A tryptophan on a helix of the target, a DNA primase/polymerase bifunctional N-terminal domain-containing protein from Streptomyces, marks the site addressed here by a 66-residue minibinder. Beside it lie a strand bearing isoleucines and a proline-rich loop.

Target sequence: MIRIARADLDWLLPAGADLDVVTAAWDNGTLAPIPVGRLWDAIQLPKHLGWPTLNCLHRARHSVGASLQGSSYFYVLVPPGGAAIWKAPATVALSWGDKLAVPDPAQQVPLTPSSRTWIIPPRLPLALSNPTALRNAYLAARREATPGI

Starting binder sequence: SKEIQEMMQDHIGQLKFHKKLEDTEEVKAKNRALTKELVKNLRKMGVPEDILKDLMEEARKAIEEN

Structure prediction before any mutation:
Amino acid sequence: MIRIARADLDWLLPAGADLDVVTAAWDNGTLAPIPVGRLWDAIQLPKHLGWPTLNCLHRARHSVGASLQGSSYFYVLVPPGGAAIWKAPATVALSWGDKLAVPDPAQQVPLTPSSRTWIIPPRLPLALSNPTALRNAYLAARREATPGI
Amino acid sequence: SKEIQEMMQDHIGQLKFHKKLEDTEEVKAKNRALTKELVKNLRKMGVPEDILKDLMEEARKAIEEN
């Protein structure tokens, strides 16, 4: 079955994905490696701050873009170059030269506890989170999780 | 198990989040379908029916109630 003909997969070639590798991975129910940097950068957030961050971003009246969750982390997609300006504790910014392993965009519920699933799958035209707004939302969520002086 | 509880908690978070983004009948229908799919997966993993019933009720509240 050729899943690549689906309209929700039109971002794969612009992202620089190897369609044969992606097809083989998803046909076997595994994650496919997608190059970072051409179509989007990605911000890795600690799992326990994932939902708080996305909720803070929404409360701040910013659009929440393509995002996925896993067992240990959330990944939020931002415009190319967003990783270069990203600096926040306990996070990792993925940029050109990195790859992000992702499930089929149709996978929005886990098959196992270790599954990655799309919260908001990517599709053209891309909805991506603003990296400055995302950083502010993350720092706010982090402050709320560890109330201080 | 703790891992199963985390899967269920993540699912509820996702349902609530999608509703916050767009509170429409289309989103409710999608959220119901996702819940059915998760329950199917959890049943295959051997999760007892009383646990699945609790998840379905919590999901129903997250989808249908404000």

In the starting model, helix 1 of the binder lays Q14 and F17 against target W51, while helix 2 follows the target loop from Q108 to P113. Every structure and every effect on binding described here is computed rather than measured. Each step makes one change to the parent sequence, meaning the best design so far, and is compared with it.

In step 1, F17S is predicted to be very harmful. The phenylalanine, on binder helix 1, rests against a hydrophobic patch formed by target W51, L54, V64 and I119, whereas the serine variant cannot be placed reliably. A small polar side chain probably leaves too much of this patch uncovered.

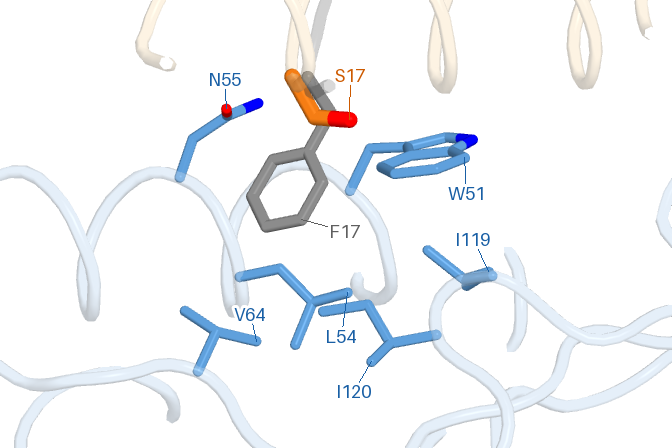
F17S is laid onto the parent pose, with the old side chain gray, the new one orange, and target residues including W51, L54, V64 and I119 blue. Each close-up shows one of several predicted models, with close polar atoms joined by dashes; the discussion ignores those that don't recur across predictions.

In step 2, F17L ranks higher than the parent sequence. Leucine keeps the contacts with target W51, L54 and V64 but gives up I119, which binder Q14 now touches. Binder D10 gains a hydrogen bond to target W51 and a contact with Q69, while hydrogen bonds from binder Q14 to target Q69 and from the binder K20 backbone to target H58 disappear. A smaller, still hydrophobic residue may let the helix settle more comfortably. F17L is carried forward.

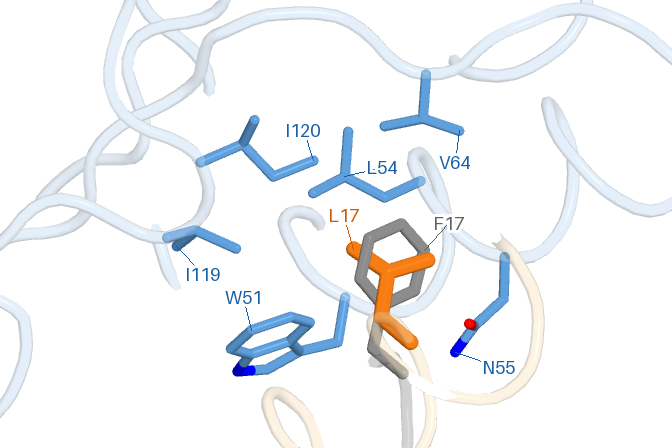
F17L is shown with target W51, L54, V64 and I119.

With L38F in step 3, the modelled interface deteriorates sharply. Both side chains at this helix 2 position lie against target V109 and P110. Binder Q14 and N41 gain hydrogen bonds to the target backbone, but binder M45 loses its contact with target P113. The bulkier ring may shift helix 2 against the loop, although the contacts alone do not explain so large a drop.

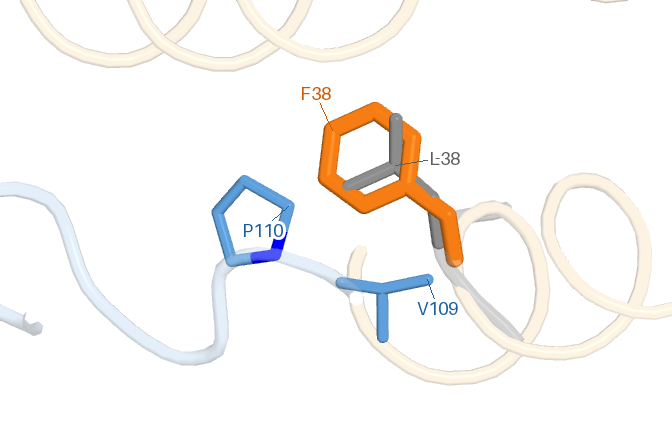
L38F is shown beside target V109 and P110.

In step 4, M7I scores far below the parent sequence. Methionine reaches from helix 1 to target P110, T112 and P113, and with isoleucine the prediction settles on no dependable arrangement. A side chain branched at its beta carbon may be unable to follow the loop as the flexible methionine does.

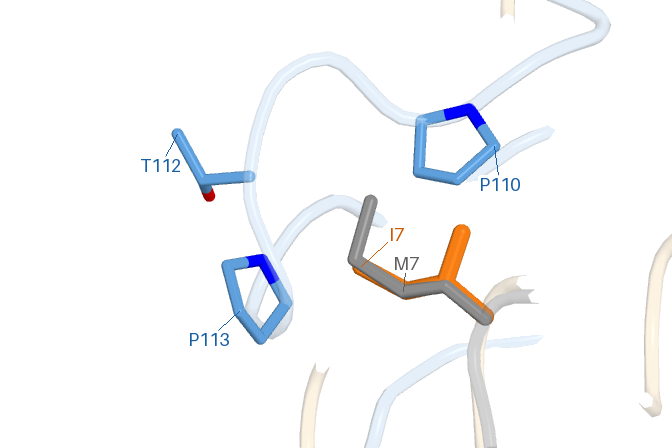
M7I is overlaid on the parent pose near target P110, T112 and P113.

E3I, in step 5, ranks much lower. The glutamate near the start of helix 1 sits against target P113, but the variant docks differently, with its isoleucine on target I120. Replacing a charge with a hydrophobic group at this edge may encourage a competing, poorer arrangement.

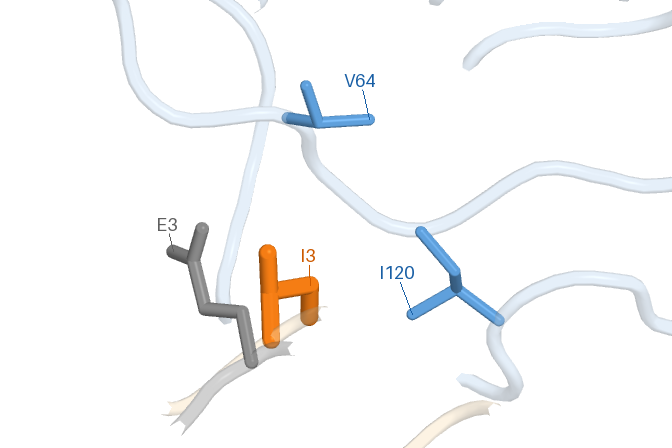
E3I is shown with target V64 and I120, with the parent binder laid onto the new pose.

In step 6, L21I is predicted to be strongly harmful. In the parent sequence, this helix 1 leucine touches target V64; the variant's position on the target is uncertain. Because the two residues match in size, the likely cause is shape, or the weaker preference of isoleucine for helices.

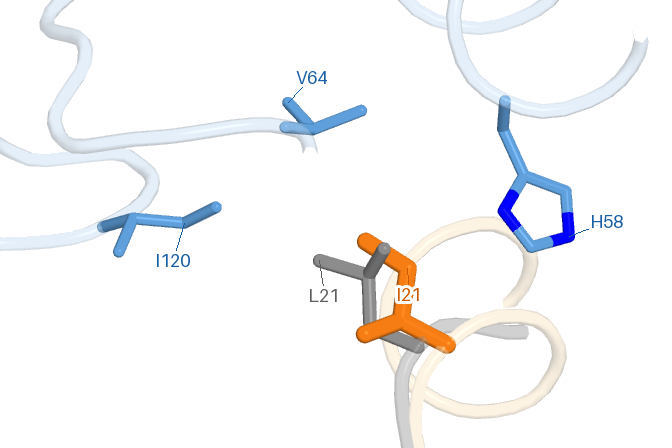
L21I is overlaid on the parent pose beside target H58, V64 and I120.

L21S, in step 7, scores far below the parent sequence. It too yields no trustworthy complex. Serine is unbranched but short and polar, so it presumably cannot replace the hydrophobic contact that leucine makes with target V64.

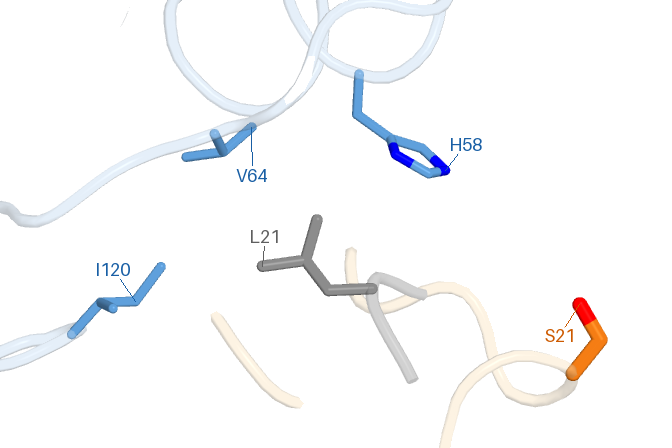
L21S is overlaid on the parent pose near target H58, V64 and I120.

In step 8, K30A makes the modelled interface deteriorate greatly. The lysine on helix 2 donates a hydrogen bond to target Q108, and without it the binder is not placed with any certainty. Alanine has neither the reach nor the donor group, which suggests that this polar link helps locate helix 2 on the loop.

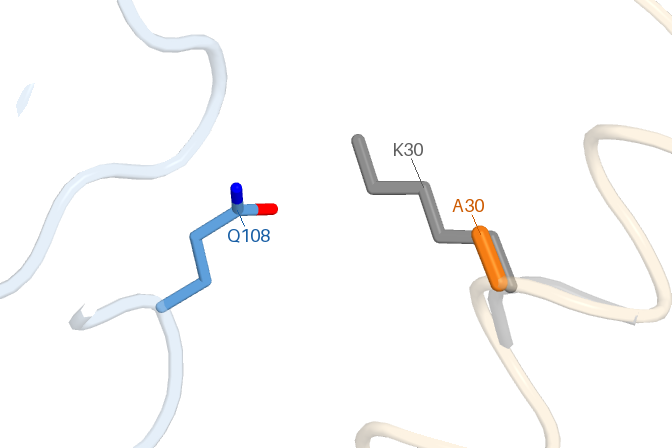
K30A is laid onto the parent pose next to target Q108.

In step 9, L21M is predicted to be harmless, ranking about level with the parent sequence. Methionine retains the contact with target V64 and extends to I120, with no evident benefit. Like leucine, it is hydrophobic and lacks a beta branch, which may be why it is tolerated where isoleucine and serine are not. The parent sequence keeps L21.

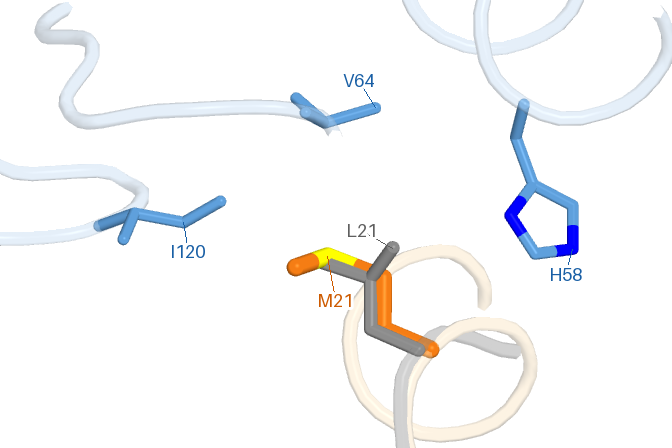
L21M is shown with target H58, V64 and I120.

D10P, in step 10, ranks far lower. The aspartate on helix 1 forms a salt bridge with target K47, accepts a hydrogen bond from W51 and touches Q69; no reliable pose emerges for the variant. Proline removes the charge and also lacks the backbone amide hydrogen that a helix needs, and either loss could be responsible.

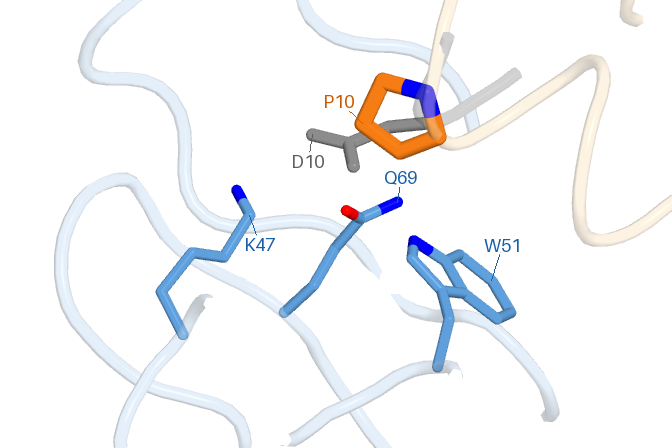
D10P is overlaid on the parent pose with target K47, W51 and Q69.

In step 11, Q14M is predicted to be helpful. The glutamine on helix 1 lies against target W51 and I119 and hydrogen bonds to the backbone of Q108 and W118. Methionine keeps the packing and forgoes the hydrogen bonds. A nonpolar chain probably suits the space between a tryptophan and an isoleucine better than an amide, whose bonds may not repay the cost of shedding water. Q14M joins F17L in the parent sequence.

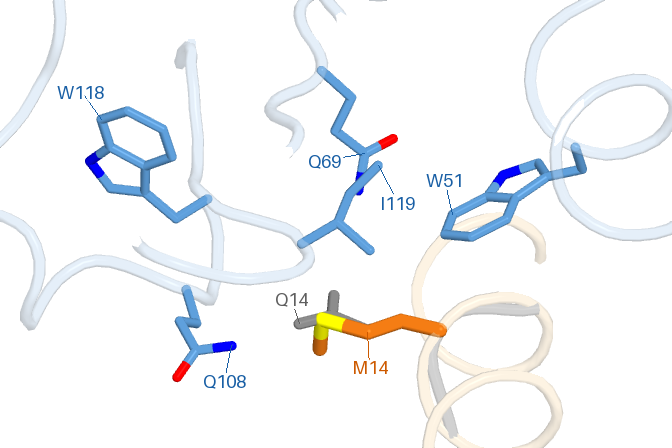
Q14M is shown among target W51, Q69, Q108, W118 and I119.

In step 12, E37W scores far below the new parent sequence. The glutamate on helix 2 leans on target V109, while the tryptophan variant has no well-defined docking. Although valine is a hydrophobic neighbour, the indole may be too large for this spot, or the lost charge may matter.

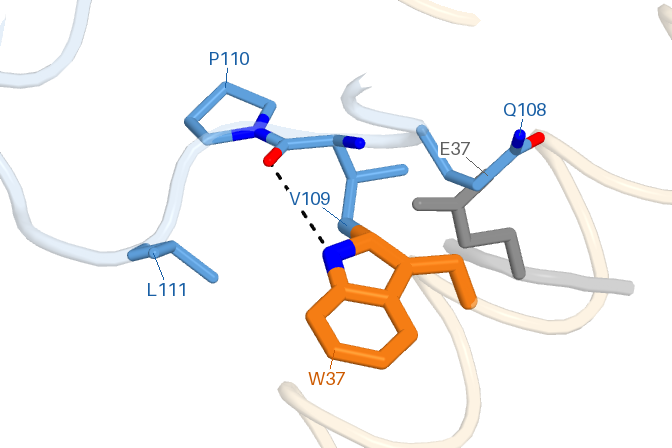
E37W is shown beside target Q108, V109, P110 and L111.

M7L, in step 13, leaves the ranking essentially unchanged. Leucine holds on to target P110 and P113 but not T112, and binder M45 moves from target P113 to L111 and T112. Set against the earlier isoleucine result, this suggests that position 7 accepts a branch if it lies farther from the backbone. The change is not kept.

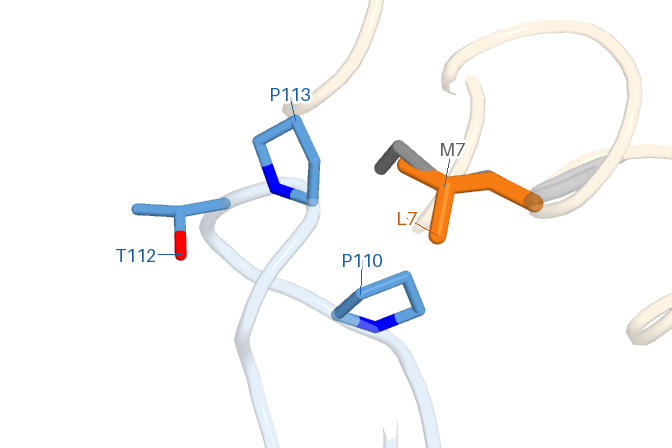
M7L is shown with target P110, T112 and P113.

With H18F in step 14, the modelled interface deteriorates severely. The histidine on helix 1 hydrogen bonds to the backbone of target I119, and the variant cannot be positioned with confidence. Phenylalanine offers a ring without the nitrogens, so it probably leaves a polar group on the target strand without a partner.

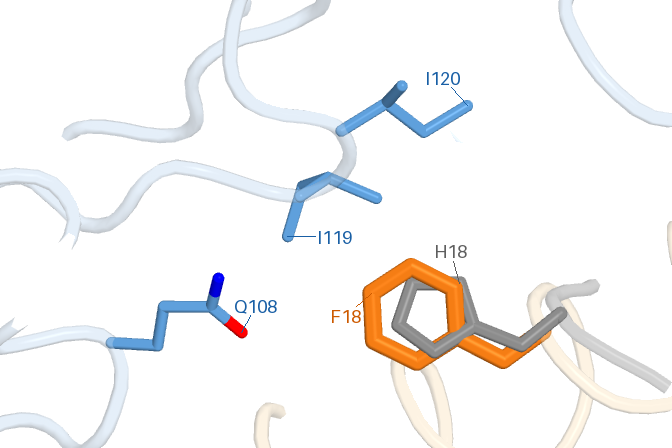
H18F is shown near target Q108, I119 and I120.

In step 15, M7F ranks much lower. Phenylalanine meets target P110, T112 and P113 just as methionine does, but binder E3 and M45 both lose contact with target P113, and M45 shifts to target L111 and T112. The same M45 shift accompanies the harmless M7L, so it is unlikely to be the cause. More plausibly, the rigid ring crowds the loop and displaces the start of helix 1.

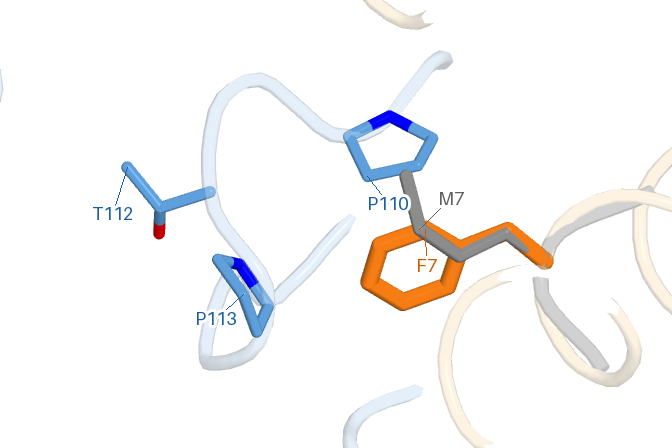
M7F is shown against target P110, T112 and P113.

In step 16, D10P, now made in the parent sequence containing M14, is predicted to be very harmful. This time a pose is available, and in it proline only grazes target W51 and Q69. The salt bridge to target K47 and the hydrogen bond to W51 are gone, as is the hydrogen bond from binder K20 to target N55. That distant loss is consistent with a disturbance spreading along helix 1.

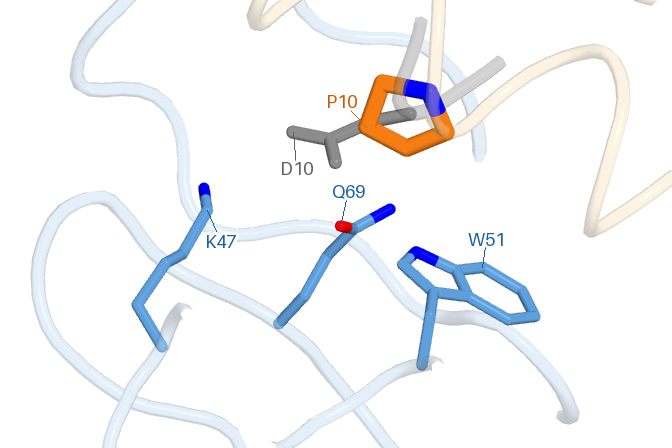
D10P is shown with target K47, W51 and Q69.

In step 17, L21F scores below the parent sequence. Leucine here touches target H58 and V64; phenylalanine keeps both and adds S63, and binder L17 regains target V64. The added contacts do not explain the decline, though an aromatic ring may fit this edge less easily than leucine or methionine.

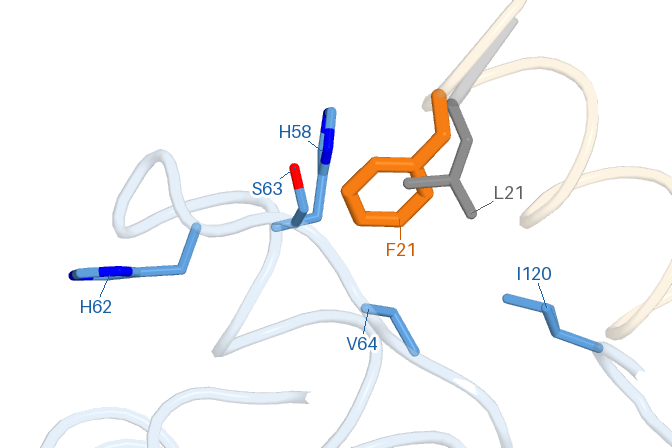
L21F is shown among target H58, H62, S63, V64 and I120.

The best design overall is F17L+Q14M, which ranks far higher than the starting binder and has a confidently predicted interface.

Final binder sequence: SKEIQEMMQDHIGMLKLHKKLEDTEEVKAKNRALTKELVKNLRKMGVPEDILKDLMEEARKAIEEN

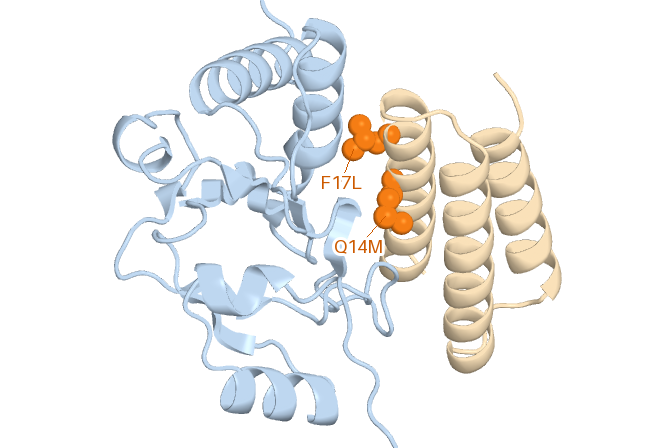
The whole final complex is shown with the target pale blue, the binder pale orange, and the side chains changed by F17L+Q14M as orange spheres.

For this target, the predictions favor a binder that covers the patch around target W51 with medium-sized hydrophobic side chains: methionine at binder position 14, against target W51 and I119, and leucine at position 17, against target W51 and L54. On either side, binder positions 7 and 21 suit leucine or methionine, the former position facing target P110 and P113 and the latter target V64. On helix 2, leucine is preferred to phenylalanine at position 38, against target V109 and P110.

Around this core, the predictions favor keeping the polar partners: binder D10 for target K47 and W51, binder H18 for the backbone of target I119, and binder K30 for target Q108. Each was compared with only one alternative, so other polar residues remain untested. The changes to avoid are aromatic rings at binder positions 7, 21, 37 and 38, isoleucine at 3, 7 and 21, serine at 17 and 21, phenylalanine at 18, alanine at 30 and proline at 10. Better predicted binding appears to come from matching the shape and polarity of each part of the site, and touching more target residues is not enough by itself.